# A minibinder against a YugN-like family protein

The target is a YugN-like family protein from Bacillaceae, and the sequence below may be a single domain of it. The binder is a 70-residue minibinder. A computed interface score stands behind every structure and every effect on binding described here; nothing was measured, and whether any of these designs really binds is unknown.

Target sequence: MKFKENKLEGVIIEFQVLEEIMNESGFDYQFDYERVTFDYKMIDEVKNDTYYFRIPAHVEQGEIPKAGSTVRMMVPYVGKHYYPHGIEYDEEFPTRVLDKCAQKLNLVQGKIEAEKQD

Starting binder sequence: GLIEIFKDENSAIEFLEKKGYKIKDIKEFKKVDYTRVFIKTEDNERFVLVIHGNSYKLYKYDPDYPYYPQ

The two are predicted to dock like this:
């Protein structure tokens, strides 16, 4: 499920600033030379389901993770992880999962807004 | 997706070389309890090796796949 209503998409931010914000917010990440994806893992222990709230960003300037590099934020989304096959995005998600995603999205947006106001 | 599980990093690299890939670049990203090794070939194929304990899981790179250990 994509979170099309967000304040992240298109925001340009220094990678090192973003990395600190996302780490403080409980996200891990993966990257290559072009893209970074921040992940918040959610486990439904009753159903044994794993979900990832994912916030991708694309390199805008420089090379991640080097100092001075910047990224452009992309549309956040949530998926159900089917190991080892992939993630499903077009299914019904538990309200508890969607509420946590909204909570984390609001947290991250607030931290990024605070940084851009220096 | 997941390609194969190995006992060490050299075995995973040898597997790629036997498939005809020539390794151009390797970049490690270390966490406290696991490591991700990003592998780029001369023909611009990309792979991720996830190292967790004694498990060395080789994936074909997919930007939408979470390469975290179970």
């Amino acid at each position: 499920m994509k979170f099309k209503e967000n304040k992240l998409e298109g925001v340009i931010i220094e990678f090192q600033v973003l990395e600190e914000i996302m780490n403080e917010s409980g996200f891990d990440y993966q990257f290559d030379y072009e893209r970074v994806t921040f992940d918040y893992k959610m486990i439904d222990e009753v159903k044994n389901d794993t979900y990832y709230f994912r916030i991708p960003a694309h390199v805008e300037q420089g090379e991640i993770p080097k100092a001075g590099s910047t990224v452009r934020m992309m549309v956040p989304y949530v998926g159900k992880h089917y190991y080892p096959h992939g993630i499903e995005y077009d299914e019904e998600f538990p309200t508890r999962v969607l509420d946590k995603c909204a909570q984390k999205l609001n947290l991250v947006q607030g931290k990024i807004e605070a940084e851009k106001q220096d | 997706g997941l390609i194969e599980i190995f006992k060490d990093e050299n075995s995973a690299i040898e597997f790629l070389e036997k498939k005809g890939y020539k390794i151009k670049d390797i970049k490690e990203f270390k966490k406290v309890d696991y490591t991700r090794v990003f592998i780029k070939t001369e023909d611009n194929e990309r792979f991720v090796l996830v190292i967790h304990g004694n498990s060395y899981k080789l994936y074909k790179y997919d930007p939408d796949y979470p390469y975290y250990p179970q």

The site is centered on the target strand D28–D32 and the loop residue Y33. It mixes acidic side chains (D28, D32, D39) with aromatic ones (Y29, F31, Y52). To one side lies a greasy patch at I64 and P65; to the other, a histidine-containing stretch from H81 to Y89. In the starting design, binder residues F29 and F38 packed on target F31, K31 formed a salt bridge with D28, and the C-terminal loop, residues 61–68, supplied many of the remaining contacts.

## R36Q/F38L

Predicted binding by the R36Q/F38L variant far surpassed that of the parent sequence, and both substitutions were carried forward. Both residues sit on the binder's third strand. R36 had hydrogen-bonded to the backbone of target Y29 and packed on Q30; Q36 kept only the packing. F38 had packed on F31, whereas L38 reached F31, D32 and Y33. Elsewhere, F29 gained P65, but D64 lost its salt bridge with R35. With contacts both won and lost, the model does not show which substitution mattered more.

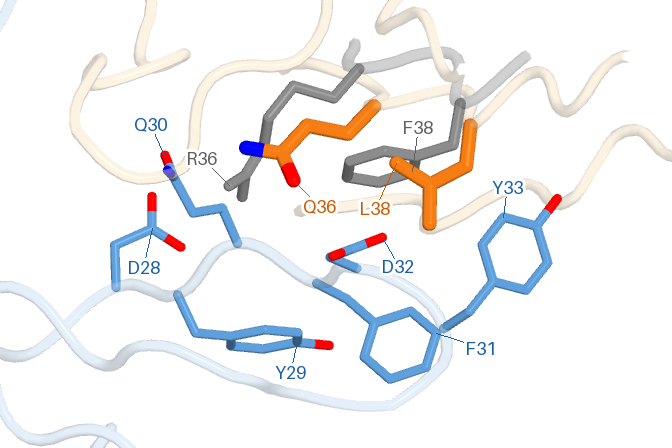
Close-up of R36Q and F38L with target residues D28, Y29, Q30, F31, D32 and Y33 (old side chains gray, new ones orange, target blue). Dashes in these pictures mark polar contacts in a single prediction; the description keeps to bonds found in a majority of the models.

## K31L/Y34L/L38M

With K31L/Y34L/L38M, binding was predicted to weaken greatly, so the parent sequence stood. Two of these residues had served target D28: K31 through a salt bridge and Y34 through a hydrogen bond. K31 also hydrogen-bonded to the backbone of Y29, while L38 packed on F31, D32 and Y33. The variant could not be placed reliably. A likely factor is that leucine, with no charge or polar group, can replace neither partner of D28.

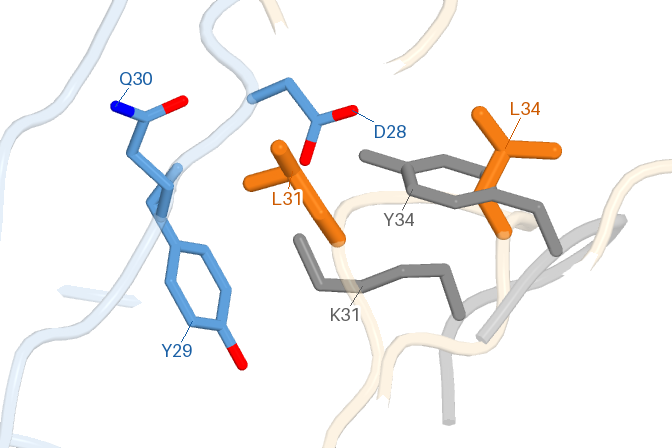
Close-up of K31L and Y34L, laid onto the parent's pose, with target residues D28, Y29 and Q30.

## F29R/Y67I

F29R/Y67I was evaluated for its effect on binding to the target, and the computed call was strongly unfavorable; neither substitution was kept. F29, on the binder's second strand, had packed on target F31 and P65. Y67, in the C-terminal loop, had packed on Q30 and hydrogen-bonded to it through its own backbone. No dependable contacts could be assigned afterwards. Arginine at 29 probably suited the site poorly, since it set a charge against a largely hydrophobic surface.

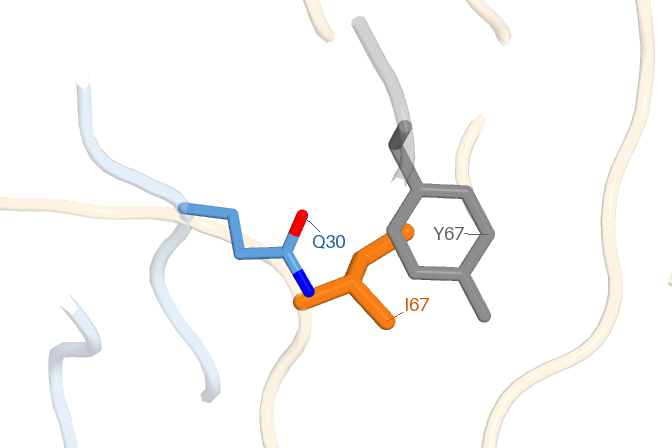
Close-up of Y67I, laid onto the parent's pose, with target residue Q30.

## Q36N/Y65F

Adding Q36N/Y65F to the binder should make binding much weaker, according to the prediction, and the parent was retained. Q36 had packed on target Q30. Y65 had packed on H85 and hydrogen-bonded to Q30 through its backbone. Asparagine is shorter than glutamine and may have reached Q30 less well. Phenylalanine, however, removed only a hydroxyl with no listed target contact, so the contacts leave much of this large drop unexplained.

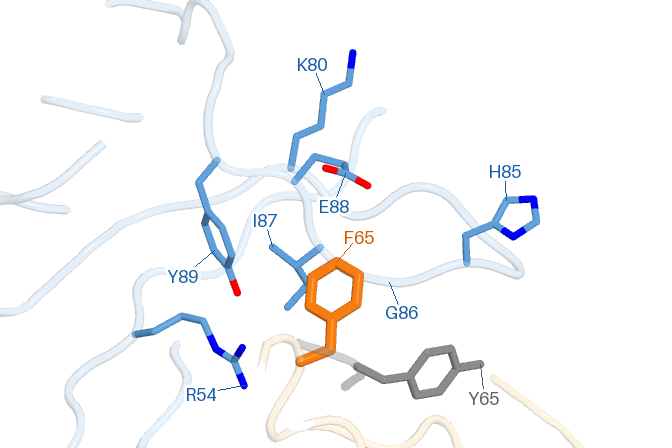
Close-up of Y65F, laid onto the parent's pose, with target residues R54, K80, H85, G86, I87, E88 and Y89.

## K27A/Y34F/Y65K

Predicted binding by the K27A/Y34F/Y65K variant trailed that of the parent sequence by a wide margin, and the parent remained in place. K27 had packed on target Y33 and paired with E63, Y34 had hydrogen-bonded to D28, and Y65 had packed on H85. The altered interface was not modelled with any certainty. One plausible contributor is Y34F, because phenylalanine lacks the hydroxyl needed to hydrogen-bond with D28.

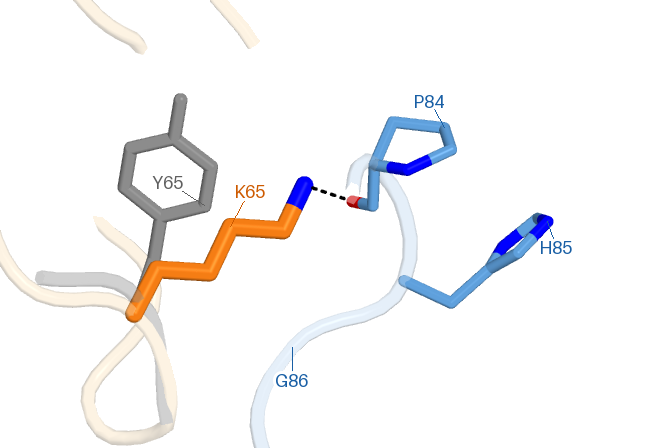
Close-up of Y65K with target residues P84, H85 and G86.

## Q36D/R46K

With Q36D/R46K, binding was predicted to weaken greatly, and the parent sequence was left unchanged. Q36 had packed on target Q30, while R46, on the binder's fourth strand, had packed on D32 and formed a salt bridge with it. Lysine preserved the positive charge at 46, but aspartate introduced a negative one at 36. That charge was probably unwelcome near a target strand already carrying D28 and D32. The new contacts themselves were too uncertain to interpret.

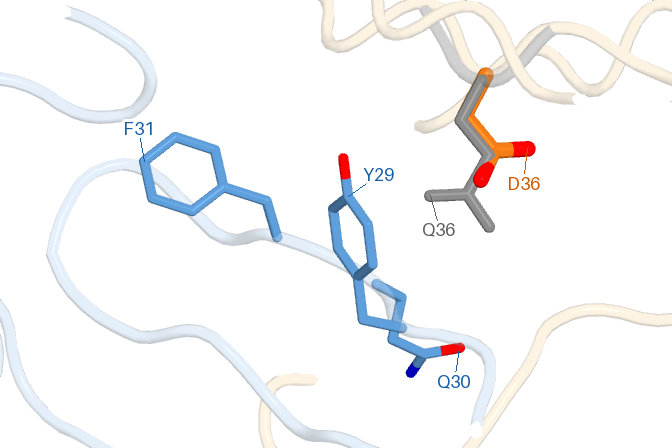
Close-up of Q36D, laid onto the parent's pose, with target residues Y29, Q30 and F31.

## K31H/L38F

K31H/L38F was evaluated for its effect on binding to the target, and the predicted call was strongly unfavorable. Neither change entered the parent. K31 had bridged to target D28 and also engaged Y29, by packing and by a hydrogen bond to its backbone. Histidine is often uncharged near neutral pH, so it may be a weaker partner for D28. L38F restored the starting design's aromatic residue opposite F31, but the variant's pose was too uncertain to show what it did.

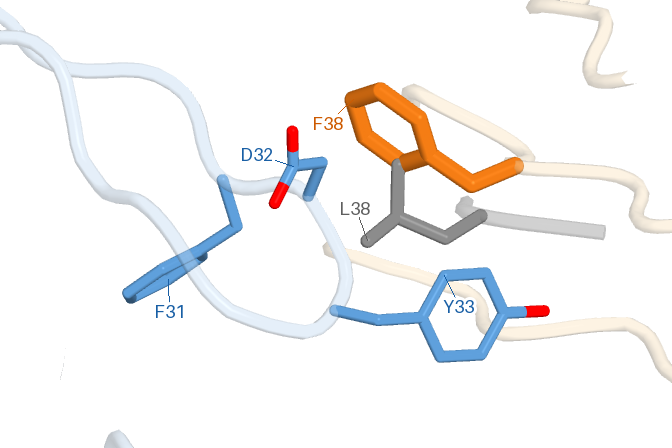
Close-up of L38F with target residues F31, D32 and Y33.

## D25E/D64L/Q70L

Adding D25E/D64L/Q70L to the binder should make binding much weaker, as modelled, and the parent was kept. D25 had hydrogen-bonded to target Y33 and packed on it. D64 had hydrogen-bonded to Y89 through its side chain and to I87 backbone to backbone. Q70 had no steady target contact. The interface could not be resolved after the change, but leucine's side chain cannot hydrogen-bond to Y89, which may be part of the loss.

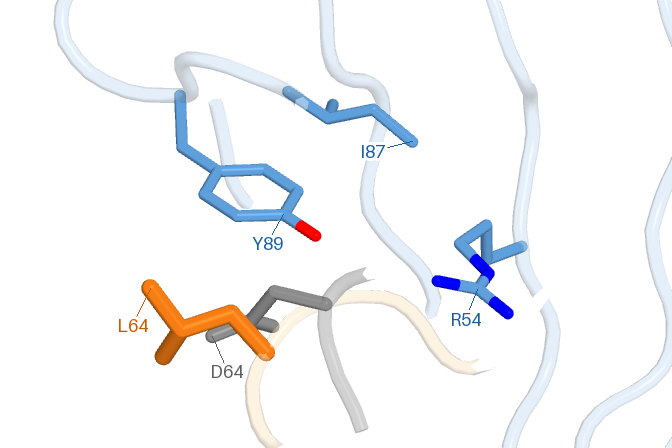
Close-up of D64L with target residues R54, I87 and Y89.

## R46K/P66L/Y68M

Predicted binding by the R46K/P66L/Y68M variant fell far short of that of the parent sequence, which was retained. R46 had paired with target D32, and P66 had packed on Y52, H81 and I87. Y68 had one of the broadest footprints in the binder, packing on D28, Y29, Q30, D39 and Y52 and hydrogen-bonding to D39. Methionine offers neither an aromatic ring nor a hydroxyl, a likely handicap there, though the model gave no trustworthy replacement contacts.

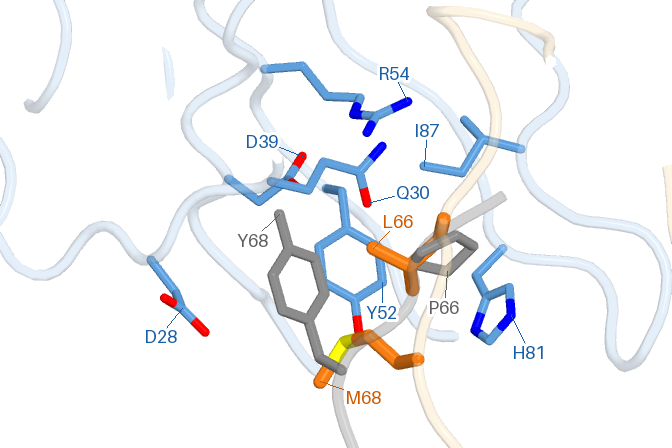
Close-up of P66L and Y68M with target residues D28, Q30, D39, Y52, R54, H81 and I87.

## K31R/Y68H

With K31R/Y68H, binding was predicted to weaken greatly, and the parent carried on unaltered. Here the new contacts were visible. R31 kept the salt bridge with target D28 and the packing on Y29, but lost the hydrogen bond to Y29's backbone. H68 kept its hydrogen bond to D39 but no longer packed on Q30 or Y52, perhaps because its ring is smaller. These losses look modest beside the size of the predicted drop, so the explanation is incomplete.

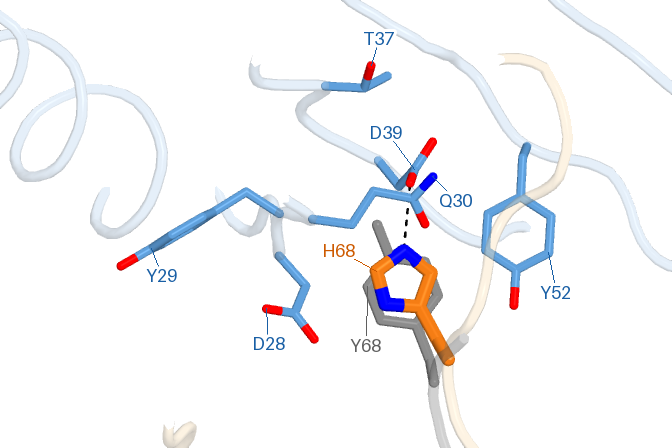
Close-up of Y68H with target residues D28, Y29, Q30, T37, D39 and Y52.

## I26S/D62T/Y68W

I26S/D62T/Y68W was evaluated for its effect on binding to the target, and the computed call was strongly unfavorable, leaving the parent as it was. I26 and D62 had made only marginal contact with target Y33 and Q30, respectively. Y68 was the substantial contact, spanning D28 to Y52. Tryptophan is aromatic but bulkier, and may not have fitted the space tyrosine occupied. No reliable arrangement emerged to test that idea.

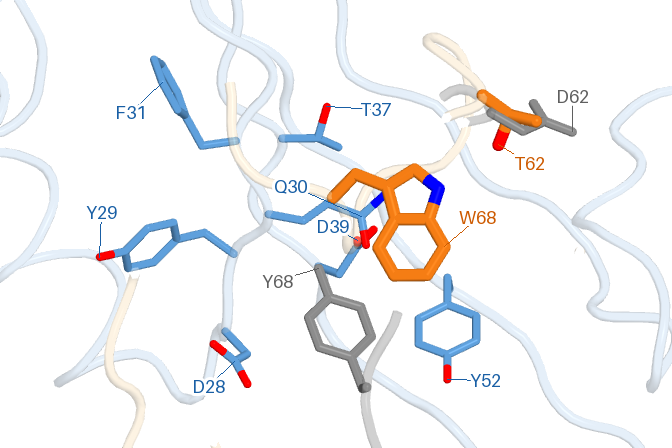
Close-up of D62T and Y68W, laid onto the parent's pose, with target residues D28, Y29, Q30, F31, T37, D39 and Y52.

## L38F/D64L

Adding L38F/D64L to the binder should make binding much weaker, by the model's estimate, so both were dropped. F38 packed on target Q30 and F31 but gave up D32 and Y33. L64 formed backbone hydrogen bonds to R54 and Y89, while the backbone pairing with I87 disappeared. Y65 gained contacts with H81, which evidently did not compensate. Leucine's inability to hydrogen-bond through its side chain is again a reasonable suspect.

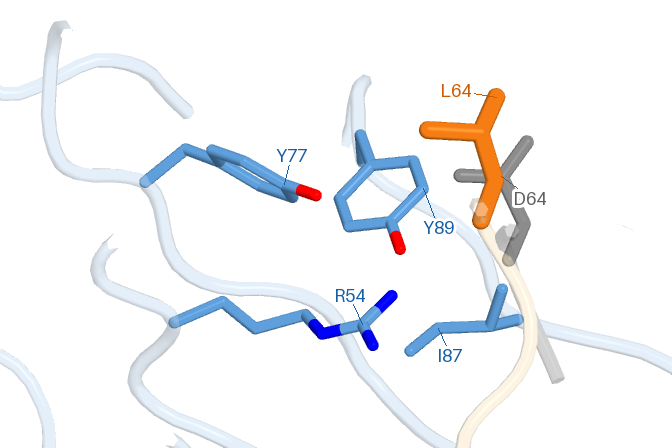
Close-up of D64L with target residues R54, Y77, I87 and Y89.

## K31L/R46V/P66L

Predicted binding by the K31L/R46V/P66L variant trailed that of the parent sequence by a large margin, and the parent stood. The binder shifted on the target. L31 still packed on Y29, V46 packed on Y33, and L66 held Y52 and H81 but lost I87. Both salt bridges, to D28 and D32, were gone, as was Y34's hydrogen bond to D28. Removing two positive charges from an acidic site probably contributed.

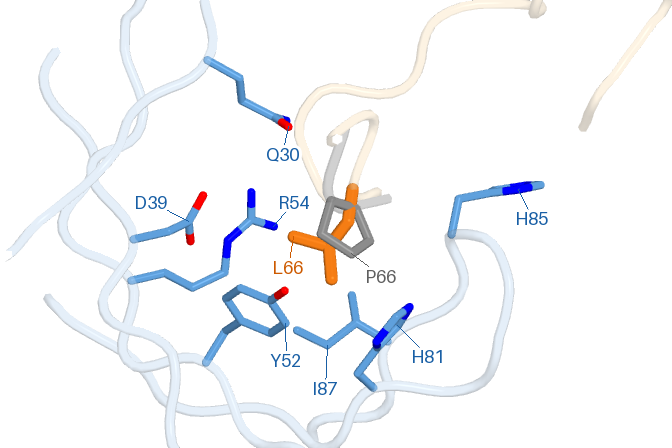
Close-up of P66L with target residues Q30, D39, Y52, R54, H81, H85 and I87.

## K27R/L38F/Y67V

With K27R/L38F/Y67V, binding was predicted to improve, and all three substitutions joined the parent sequence. R27 exchanged the salt bridge with target E63 for packing on F31 and P65 and a hydrogen bond to the backbone of I64. F38 packed on Q30 and F31. V67 lost tyrosine's packing on Q30 but kept the hydrogen bond, plausibly because the binder's backbone makes it. F29 also gained Y29 and I64. Credit cannot be divided among the three.

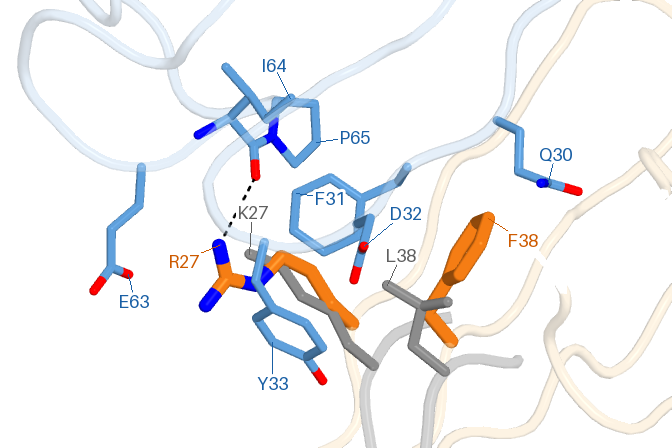
Close-up of K27R and L38F with target residues Q30, F31, D32, Y33, E63, I64 and P65.

## Q36E/R46A/Q70K

Q36E/R46A/Q70K was evaluated for its effect on binding to the target, and the predicted call was strongly unfavorable; the newly updated parent was kept. In that parent, Q36 hydrogen-bonded to the backbone of target Y29, R46 formed a salt bridge with D32, and Q70 lay only at the fringe, near K41. Alanine removed the positive charge facing D32 while glutamate added a negative one nearby, a poor combination for an acidic site. The resulting contacts were not defined with confidence.

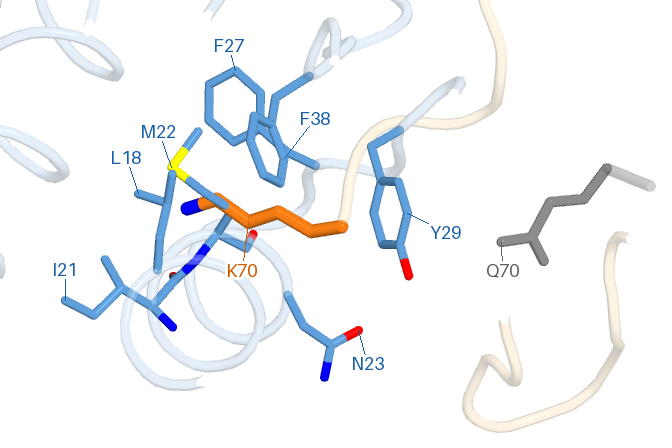
Close-up of Q70K, laid onto the parent's pose, with target residues L18, I21, M22, N23, F27, Y29 and F38.

## F29V/Y61H

Adding F29V/Y61H to the binder should make binding weaker, the prediction indicated, and the parent was again retained. V29 still packed on target Y29, F31 and P65 but lost I64. H61 kept tyrosine's packing on Q30 and D32 and its hydrogen bond to D32. R27 even gained a salt bridge with E63. Valine's smaller, non-aromatic side chain probably covered the hydrophobic patch less fully, although the paired change prevents a firm assignment.

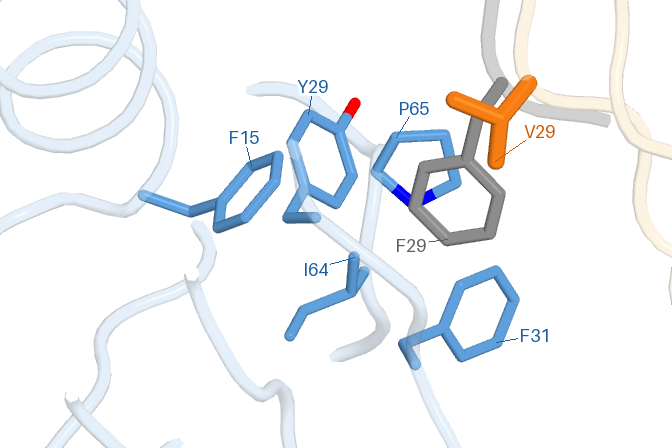
Close-up of F29V with target residues F15, Y29, F31, I64 and P65.

## R27I/Y61N/Y65E

Predicted binding by the R27I/Y61N/Y65E variant surpassed that of the parent sequence, and all three substitutions were adopted. I27 kept only the packing on target F31. N61 gave up packing for hydrogen bonds to Q30, D32 and the backbone of F31. E65 hydrogen-bonded to H81 and the backbone of G86 while still packing on H81, P84 and G86. An acidic side chain beside a histidine is a sensible match and may have helped, but the three effects were not separated.

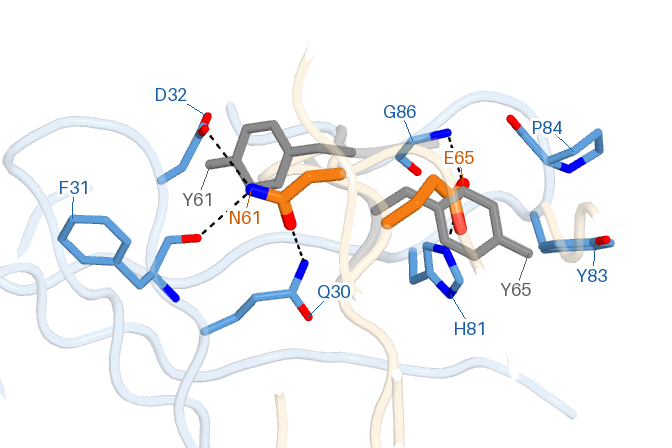
Close-up of Y61N and Y65E with target residues Q30, F31, D32, H81, Y83, P84 and G86.

## The final design

The last variant was the best overall, with predicted binding far better than that of the starting design. It differs from the start by K27I, R36Q, Y61N, Y65E and Y67V; position 38 went to leucine and then returned to phenylalanine.

Final binder sequence: GLIEIFKDENSAIEFLEKKGYKIKDIIEFKKVDYTQVFIKTEDNERFVLVIHGNSYKLYKNDPDEPVYPQ

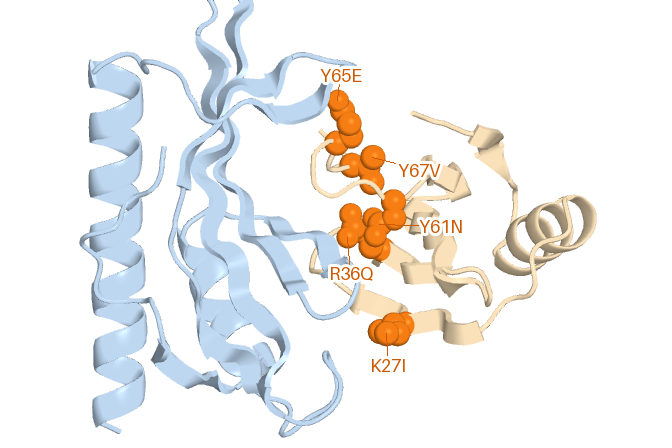
The whole final complex, with the target pale blue, the binder pale orange and the side chains that differ from the start shown as orange spheres.

## What this target wants from a binder

The predictions favor positive charge opposite the target's acidic residues: K31 facing D28 and R46 facing D32. Every replacement tried at either position accompanied a large predicted loss, even those that kept the charge, so charge alone does not seem sufficient. Y34 adds a hydrogen bond to D28, and both variants that removed its hydroxyl fared badly.

For the hydrophobic surface around F31, I64 and P65, the predictions favor a large aromatic residue at 29; arginine and valine there both came with losses. Position 38 accepted leucine or phenylalanine, depending on the accompanying changes. Position 27 was similarly tolerant, with arginine and then isoleucine appearing in improved variants.

At 36, neutral glutamine looks preferable to an acid, and its shorter relative asparagine also fared poorly. In the C-terminal loop, the best candidates are asparagine at 61, aspartate at 64, glutamate at 65, proline at 66 and tyrosine at 68. Valine suffices at 67, where the backbone makes the key contact. Leucine at 64 or 66, and methionine, histidine or tryptophan at 68, are best avoided.

Because every variant combined substitutions, these are preferences for whole sets of changes, not proven single-residue effects. Testing the changes one at a time would be the natural way to separate them.